Biochemist: The target is a DUF4189 domain-containing protein from an unclassified Dyella, possibly just one domain of it: MRYLSRWGSIATSNTTQKMGVSFGELSQSIAQRNAMERCASPDCRIDFTYRDQCVAVAWGATYSSMSSAMTVDEASAISMKRCRKKTSDCQIVYTECSPAEQVP

The starting binder is a nanobody: QVQLVESGGGLVQAGGSLRLSCAASGITVPIYFMGWYRQAPGKERELVAGINWRSGSTYYADSVKGRFTISRDNAKNTVYLQMNSLKPEDTAVYYCAALVGDYSLQLYWGQGTQVTVSS

Computed backbone of the complex, before any changes:
């Protein structure tokens, strides 16, 4: 029984407030390229890349955090904890999973 | 084209209540988050309350906990903010915001609705 890694990535733009996301991609470079293309702005940058896990994004007034873990609940708890260390008004705004794919 | 339309603002005496509504139209892709921000004159815009659209989990700023309640109607792509026990410091323009998209997520803003709480 074999597993193939599946990658996800998040790119953001401060000027347009767009967020390009990817998940389930075959490689890190594909995940990052697709996230950047979907963010679609000159000031886009990769903020987070993960593999075989779930991601959670927390937004607060003056800070955002992104963390990954095996479940959405765990990733959300980590992101909220990190966000709350910096600011008081944190909220989970995006979650996604990119689990490894089992193949014959 | 995504549009957010707020309603329900106005003038109210301290201790009073208001209910804000925000209807999202032009939604052809998933909503990830909807929430309420506010901005008082000379201050930065701050998140007041929000709903994660996938989980239904809610958030409240410490300054409004126990007084404000956010809720939603998924079928109408509408979020509500019930504001009770209003204080003069709640005076601000209240903005609806939504994070919407498929793989290209965009934060959209409403026009704002004025809430004024007199003492």
């Amino acid at each position: 029984m074999r597993y193939l890694s599946r990658w996800g990535s998040i790119a953001t733009s401060n000027t347009t407030q767009k967020m390009g996301v990817s998940f389930g991609e075959l490689s890190q470079s594909i995940a990052q390229r697709n996230a950047m293309e979907r963010c679609a702005s000159p000031d886009c940058r990769i903020d987070f890349t993960y593999r075989d896990q779930c991601v959670a994004v927390a937004w607060g007034a003056t800070y955002s955090s992104m963390s990954s873990a095996m479940t959405v609940d765990e990733a959300s708890a980590i992101s909220m904890k990190r966000c709350r260390k910096k600011t008081s008004d944190c909220q989970i705004v995006y979650t996604e999973c990119s689990p490894a794919e089992q193949v014959p | 084209q995504v549009q957010l339309v707020e309603s329900g603002g106005g003038l109210v005496q301290a201790g009073g209540s208001l209910r804000l509504s925000c209807a999202a139209s032009g939604i052809t892709v998933p909503i990830y988050f909807m929430g309420w921000y506010r901005q008082a004159p000379g201050k930065e815009r701050e998140l007041v309350a929000g709903i994660n659209w996938r989980s239904g989990s809610t958030y409240y700023a410490d300054s409004v906990k126990g007084r404000f309640t956010i809720s939603r109607d998924n079928a109408k792509n509408t979020v509500y903010l019930q504001m009770n026990s209003l204080k003069p410091e709640d005076t601000a323009v209240y903005y609806c915001a939504a994070l919407v998209g498929d793989y290209s997520l965009q934060l959209y803003w409403g026009q704002g609705t004025q809430v004024t709480v007199s003492s």

How does it sit?

Structural biologist: Mostly against the target's strands. Numbering each chain sequentially, the binder's CDR3 pairs backbone to backbone with target Met19 and Val21, while CDR1 and CDR2 cover the target stretch from Asp89 to Glu96. All the structures and binding effects here are computed, not measured, and may be mistaken.

Biochemist: Hypothetically, would the binder substitution Leu107Gly make binding worse or better?

Structural biologist: Far worse, by prediction. Leu107 in CDR3 rests against target Gln17 and Trp59, and the mutant has no reliable placement. Glycine removes the side chain and loosens the backbone, and either could be costly.

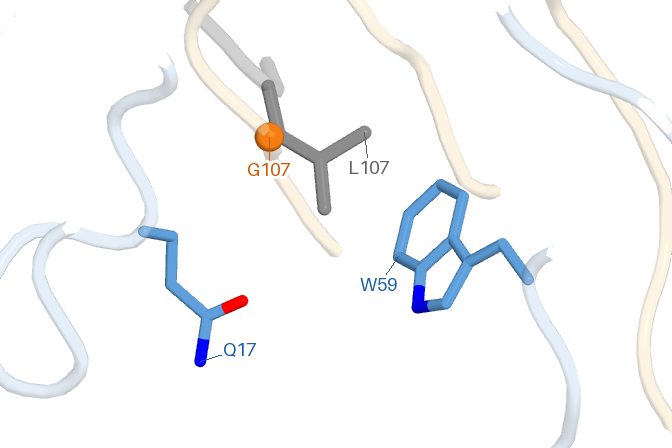
Leu107Gly near target Gln17 and Trp59, with the old side chain gray, the new residue orange and the target blue. Only one of the repeated predictions is pictured each time, with dashes for its possible hydrogen bonds; some don't hold up in repeat predictions, and the text doesn't count them.

Biochemist: What's the effect of Phe33Val?

Structural biologist: Negative, and the predicted loss is large. This CDR1 ring lies against target Gln91 and Val93. With valine the docking becomes uncertain, perhaps because a short, branched side chain cannot cover them.

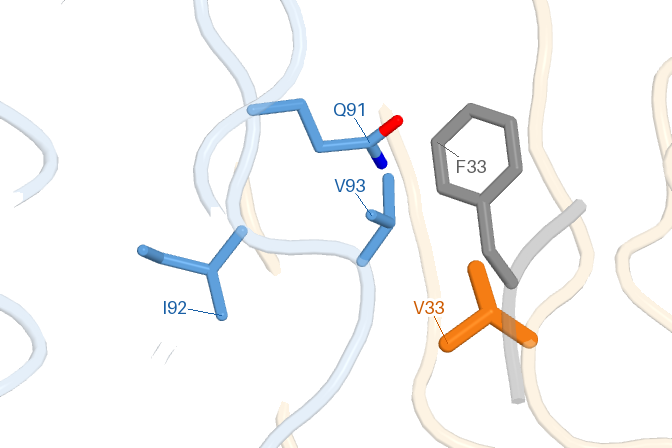
Phe33Val beside target Gln91, Ile92 and Val93.

Biochemist: Does Tyr59Ile leave binding unchanged?

Structural biologist: No, predicted binding goes down. The binder's Tyr59, in CDR2, touches target Asp89, Cys90 and Gln91 and hydrogen-bonds to the Asp89 backbone. The mutant's position is unclear, but isoleucine offers neither the flat ring nor the hydroxyl.

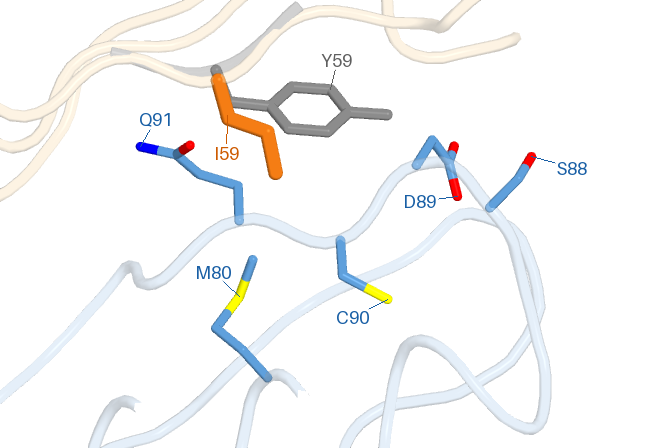
Tyr59Ile overlaid on the parent's pose, near target Asp89, Cys90 and Gln91.

Biochemist: Is Leu99Ser + Tyr103Phe a favourable change?

Structural biologist: No, it is predicted to be strongly unfavourable. In CDR3, Leu99 meets target Trp59 and Val93, while Tyr103 pairs with the Val21 backbone and leans on Phe23 and Arg38. The mutant finds no dependable fit. It loses both a hydrophobic side chain and a hydroxyl, and I can't apportion the blame.

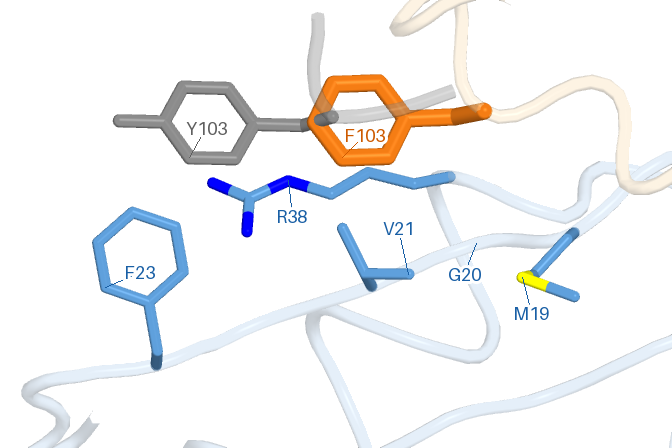
Tyr103Phe overlaid on the parent's pose, near target Val21, Phe23 and Arg38.

Biochemist: Would Ile51Pro make binding worse or better?

Structural biologist: Much worse, as modelled. Ile51 in CDR2 only grazes target Gln91, so lost contact hardly explains why the docking turns uncertain. Proline may distort the backbone next to binder Asn52, which hydrogen-bonds to the backbone of target Ile92.

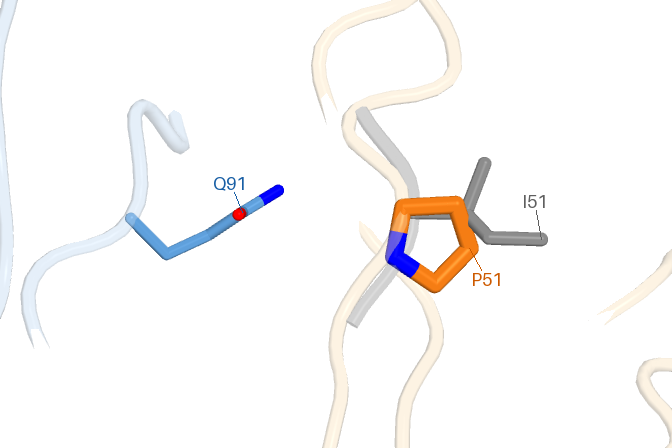
Ile51Pro overlaid on the parent's pose, near target Gln91.

Biochemist: And the effect of Leu99Asp?

Structural biologist: Strongly negative in the prediction, with no trustworthy arrangement of the complex. Leucine suits the nonpolar surface of target Trp59 and Val93. Aspartate would probably have to shed water there with no partner for its charge.

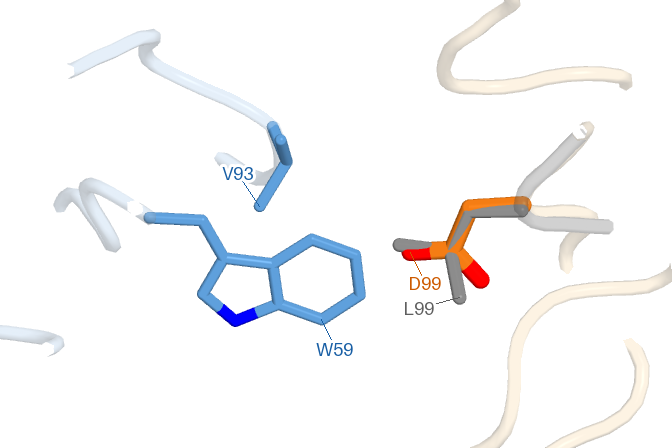
Leu99Asp overlaid on the parent's pose, near target Trp59 and Val93.

Biochemist: Does Leu105Phe leave binding as it is?

Structural biologist: No, computed binding falls sharply. Leu105 in CDR3 pairs with the backbone of target Met19 and nestles among Met19, Val21 and Tyr94. The mutant doesn't settle convincingly, so that space may be a poor match for a larger, rigid ring.

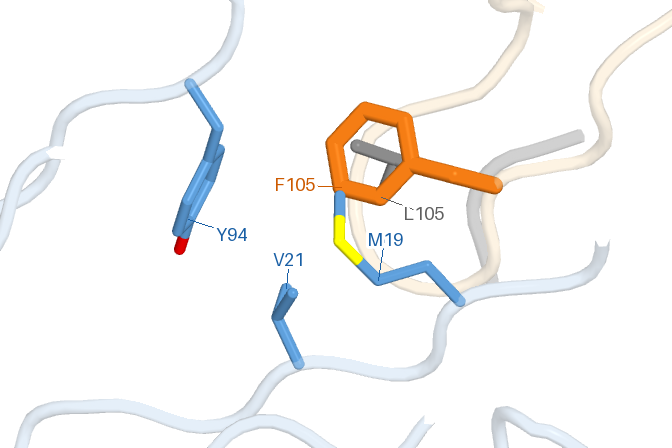
Leu105Phe among target Met19, Val21 and Tyr94.

Biochemist: Could you say whether Tyr32Phe + Phe33Thr is favourable?

Structural biologist: It is expected to be very unfavourable. The parent's CDR1 rings cover target Tyr94, Gln91 and Val93, and the mutant's placement is doubtful. Threonine resembles the valine that fares badly at 33, but the lost hydroxyl at 32 could contribute too.

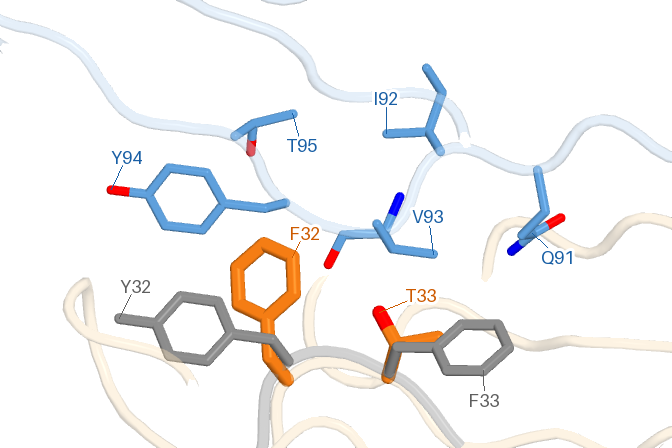
Tyr32Phe + Phe33Thr overlaid on the parent's pose, near target Gln91, Val93 and Tyr94.

Biochemist: Would Leu107Tyr make it worse or better?

Structural biologist: Neither; the prediction is about the same. Tyrosine keeps the contact with target Trp59 but gives up Gln17, and binder Leu99 loses touch with Trp59. Taken with the glycine result, this suggests that 107 needs some bulk against that tryptophan. The parent sequence stays.

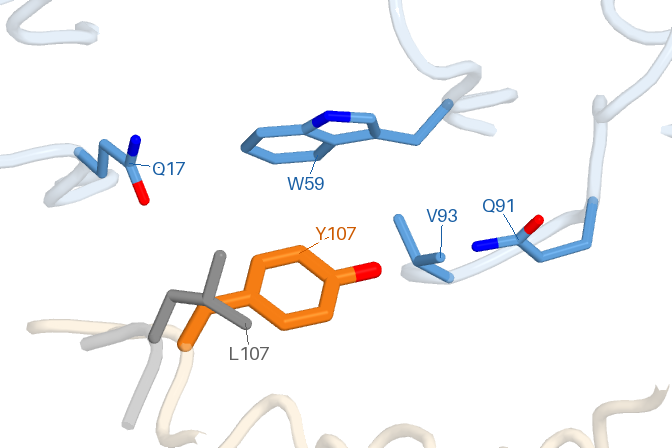
Leu107Tyr near target Gln17 and Trp59.

Biochemist: What's the effect of Asn52Phe + Leu105Met?

Structural biologist: Negative, by a wide predicted margin, and the binding mode is unresolved. Phenylalanine cannot make the side-chain hydrogen bond that asparagine offers the backbone of target Ile92. Methionine changes the shape presented to target Met19, Val21 and Tyr94. Either could be responsible.

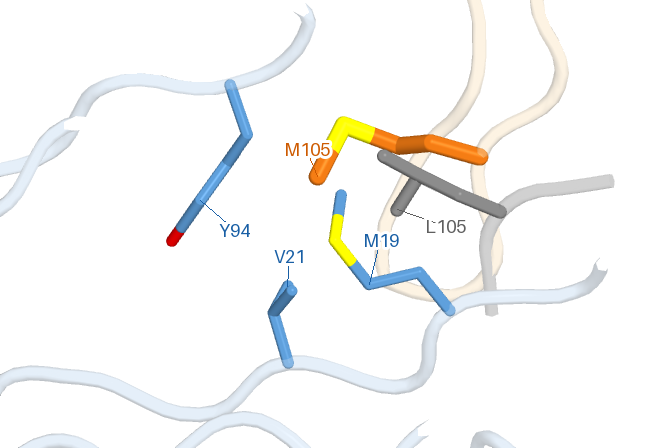
Leu105Met among target Met19, Val21 and Tyr94.

Biochemist: Does Phe33Tyr leave binding unchanged?

Structural biologist: No, predicted binding goes up greatly, and this becomes the parent sequence. The ring still lies against target Gln91 and Val93, while binder Gln106 loses a hydrogen bond to the backbone of target Thr16. Those contacts don't explain the gain, though the added hydroxyl may suit the polar glutamine.

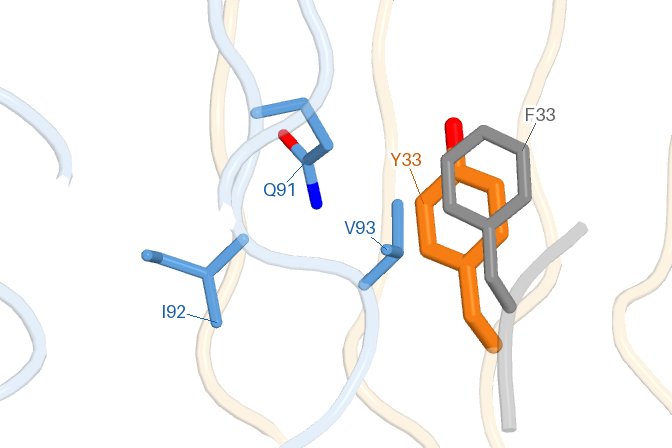
Phe33Tyr beside target Gln91, Ile92 and Val93.

Biochemist: Is Arg54Lys + Asp102Arg favourable?

Structural biologist: Yes, strongly so in the model, and both are carried forward. In CDR2, Arg54 has a salt bridge to target Glu96, whereas Lys54 hydrogen-bonds to the Thr95 backbone. Position 102 in CDR3 only brushes target Val21, before and after. The binder becomes more positive, but the contacts give no clear reason, and neither substitution can be credited alone.

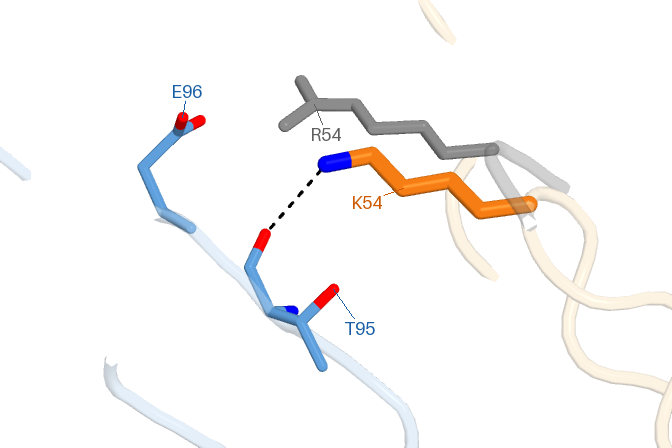
Arg54Lys near target Thr95 and Glu96.

Biochemist: Hypothetically, would Tyr103Glu make it worse or better?

Structural biologist: Far worse, according to the prediction. Glutamate keeps the backbone pairing with target Val21 and gains a salt bridge to Arg38, but loses Phe23. An exposed charge pair apparently cannot replace a ring lying against both Phe23 and Arg38.

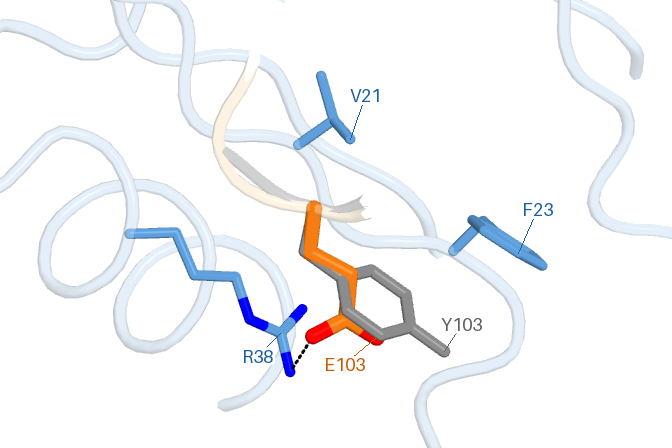
Tyr103Glu near target Val21, Phe23 and Arg38.

Biochemist: What does Ile51Tyr + Leu107Trp do to binding?

Structural biologist: The computed effect is strongly negative. Tyr51 makes no lasting target contact, where isoleucine grazes Gln91. Trp107 still meets target Trp59, and binder Leu99 loses that contact, but the same happens harmlessly with Tyr107. Either bulky newcomer might disturb the binder's shape; the contacts don't say which.

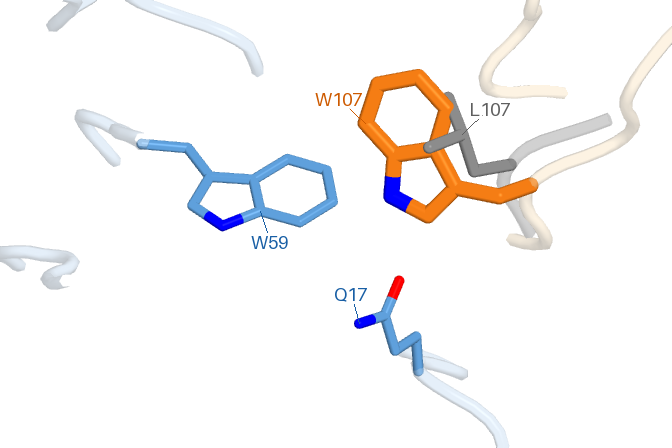
Leu107Trp near target Gln17 and Trp59.

Biochemist: Does Ser104Thr leave binding unchanged?

Structural biologist: Yes, essentially unchanged in the prediction. Both residues at this CDR3 position hydrogen-bond to the backbone of target Arg38, probably through their hydroxyls. Threonine also touches target Lys18, to no evident benefit, so the parent keeps serine.

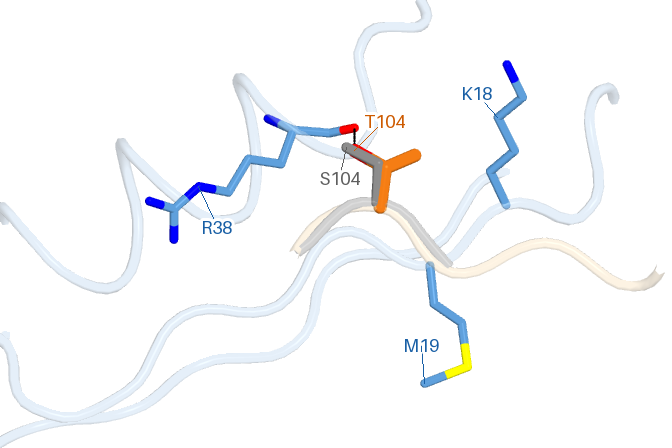
Ser104Thr near target Lys18, Met19 and Arg38.

Biochemist: Is Tyr32His a favourable change?

Structural biologist: Yes, it is predicted to be favourable, and it is kept. Histidine lies against target Tyr94 just as tyrosine does. A smaller polar ring may fit there more comfortably, but the contacts show no difference.

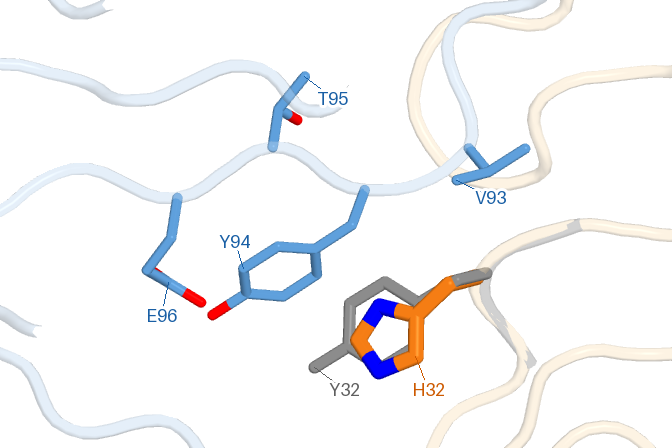
Tyr32His near target Val93, Tyr94, Thr95 and Glu96.

Biochemist: Which design comes out best overall?

Structural biologist: The one carrying Tyr32His + Phe33Tyr + Arg54Lys + Asp102Arg: QVQLVESGGGLVQAGGSLRLSCAASGITVPIHYMGWYRQAPGKERELVAGINWKSGSTYYADSVKGRFTISRDNAKNTVYLQMNSLKPEDTAVYYCAALVGRYSLQLYWGQGTQVTVSS

It is predicted to bind far better than the start, with a confidently modelled interface. Here binder Tyr33 and framework Tyr37 both hydrogen-bond to target Gln91, and binder Tyr59 hydrogen-bonds to the backbone of target Ile92.

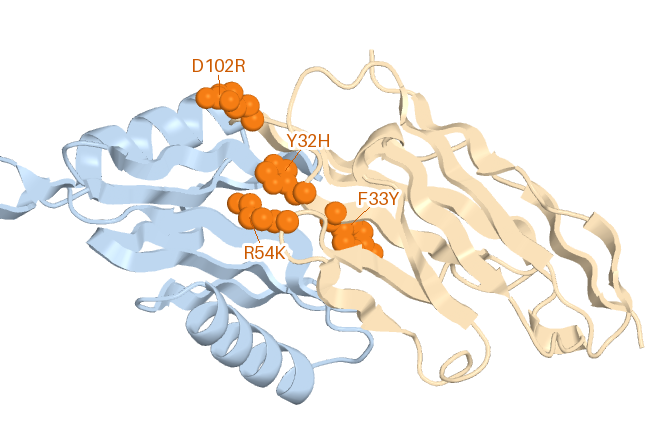
The final complex, with the target pale blue, the binder pale orange and the side chains that differ from the start as orange spheres.

Biochemist: So what does this target want from a binder?

Structural biologist: The predictions favour rings along the target strand from Gln91 to Tyr94: histidine at binder position 32 and tyrosines at 33 and 59. Asn52 and Lys54 bond to that strand's backbone, though Lys54 is supported only together with Arg102.

In CDR3 they favour keeping the backbone pairing, with leucine at 105 among target Met19, Val21 and Tyr94, tyrosine at 103 against target Phe23 and Arg38, and a small hydroxyl side chain at 104. Target Trp59 is well served by leucine at 99 and leucine or tyrosine at 107.

They argue against shrinking 33 or 107, isoleucine at 59, proline at 51, phenylalanine at 105, and acidic residues at 99 or 103, even where a salt bridge forms.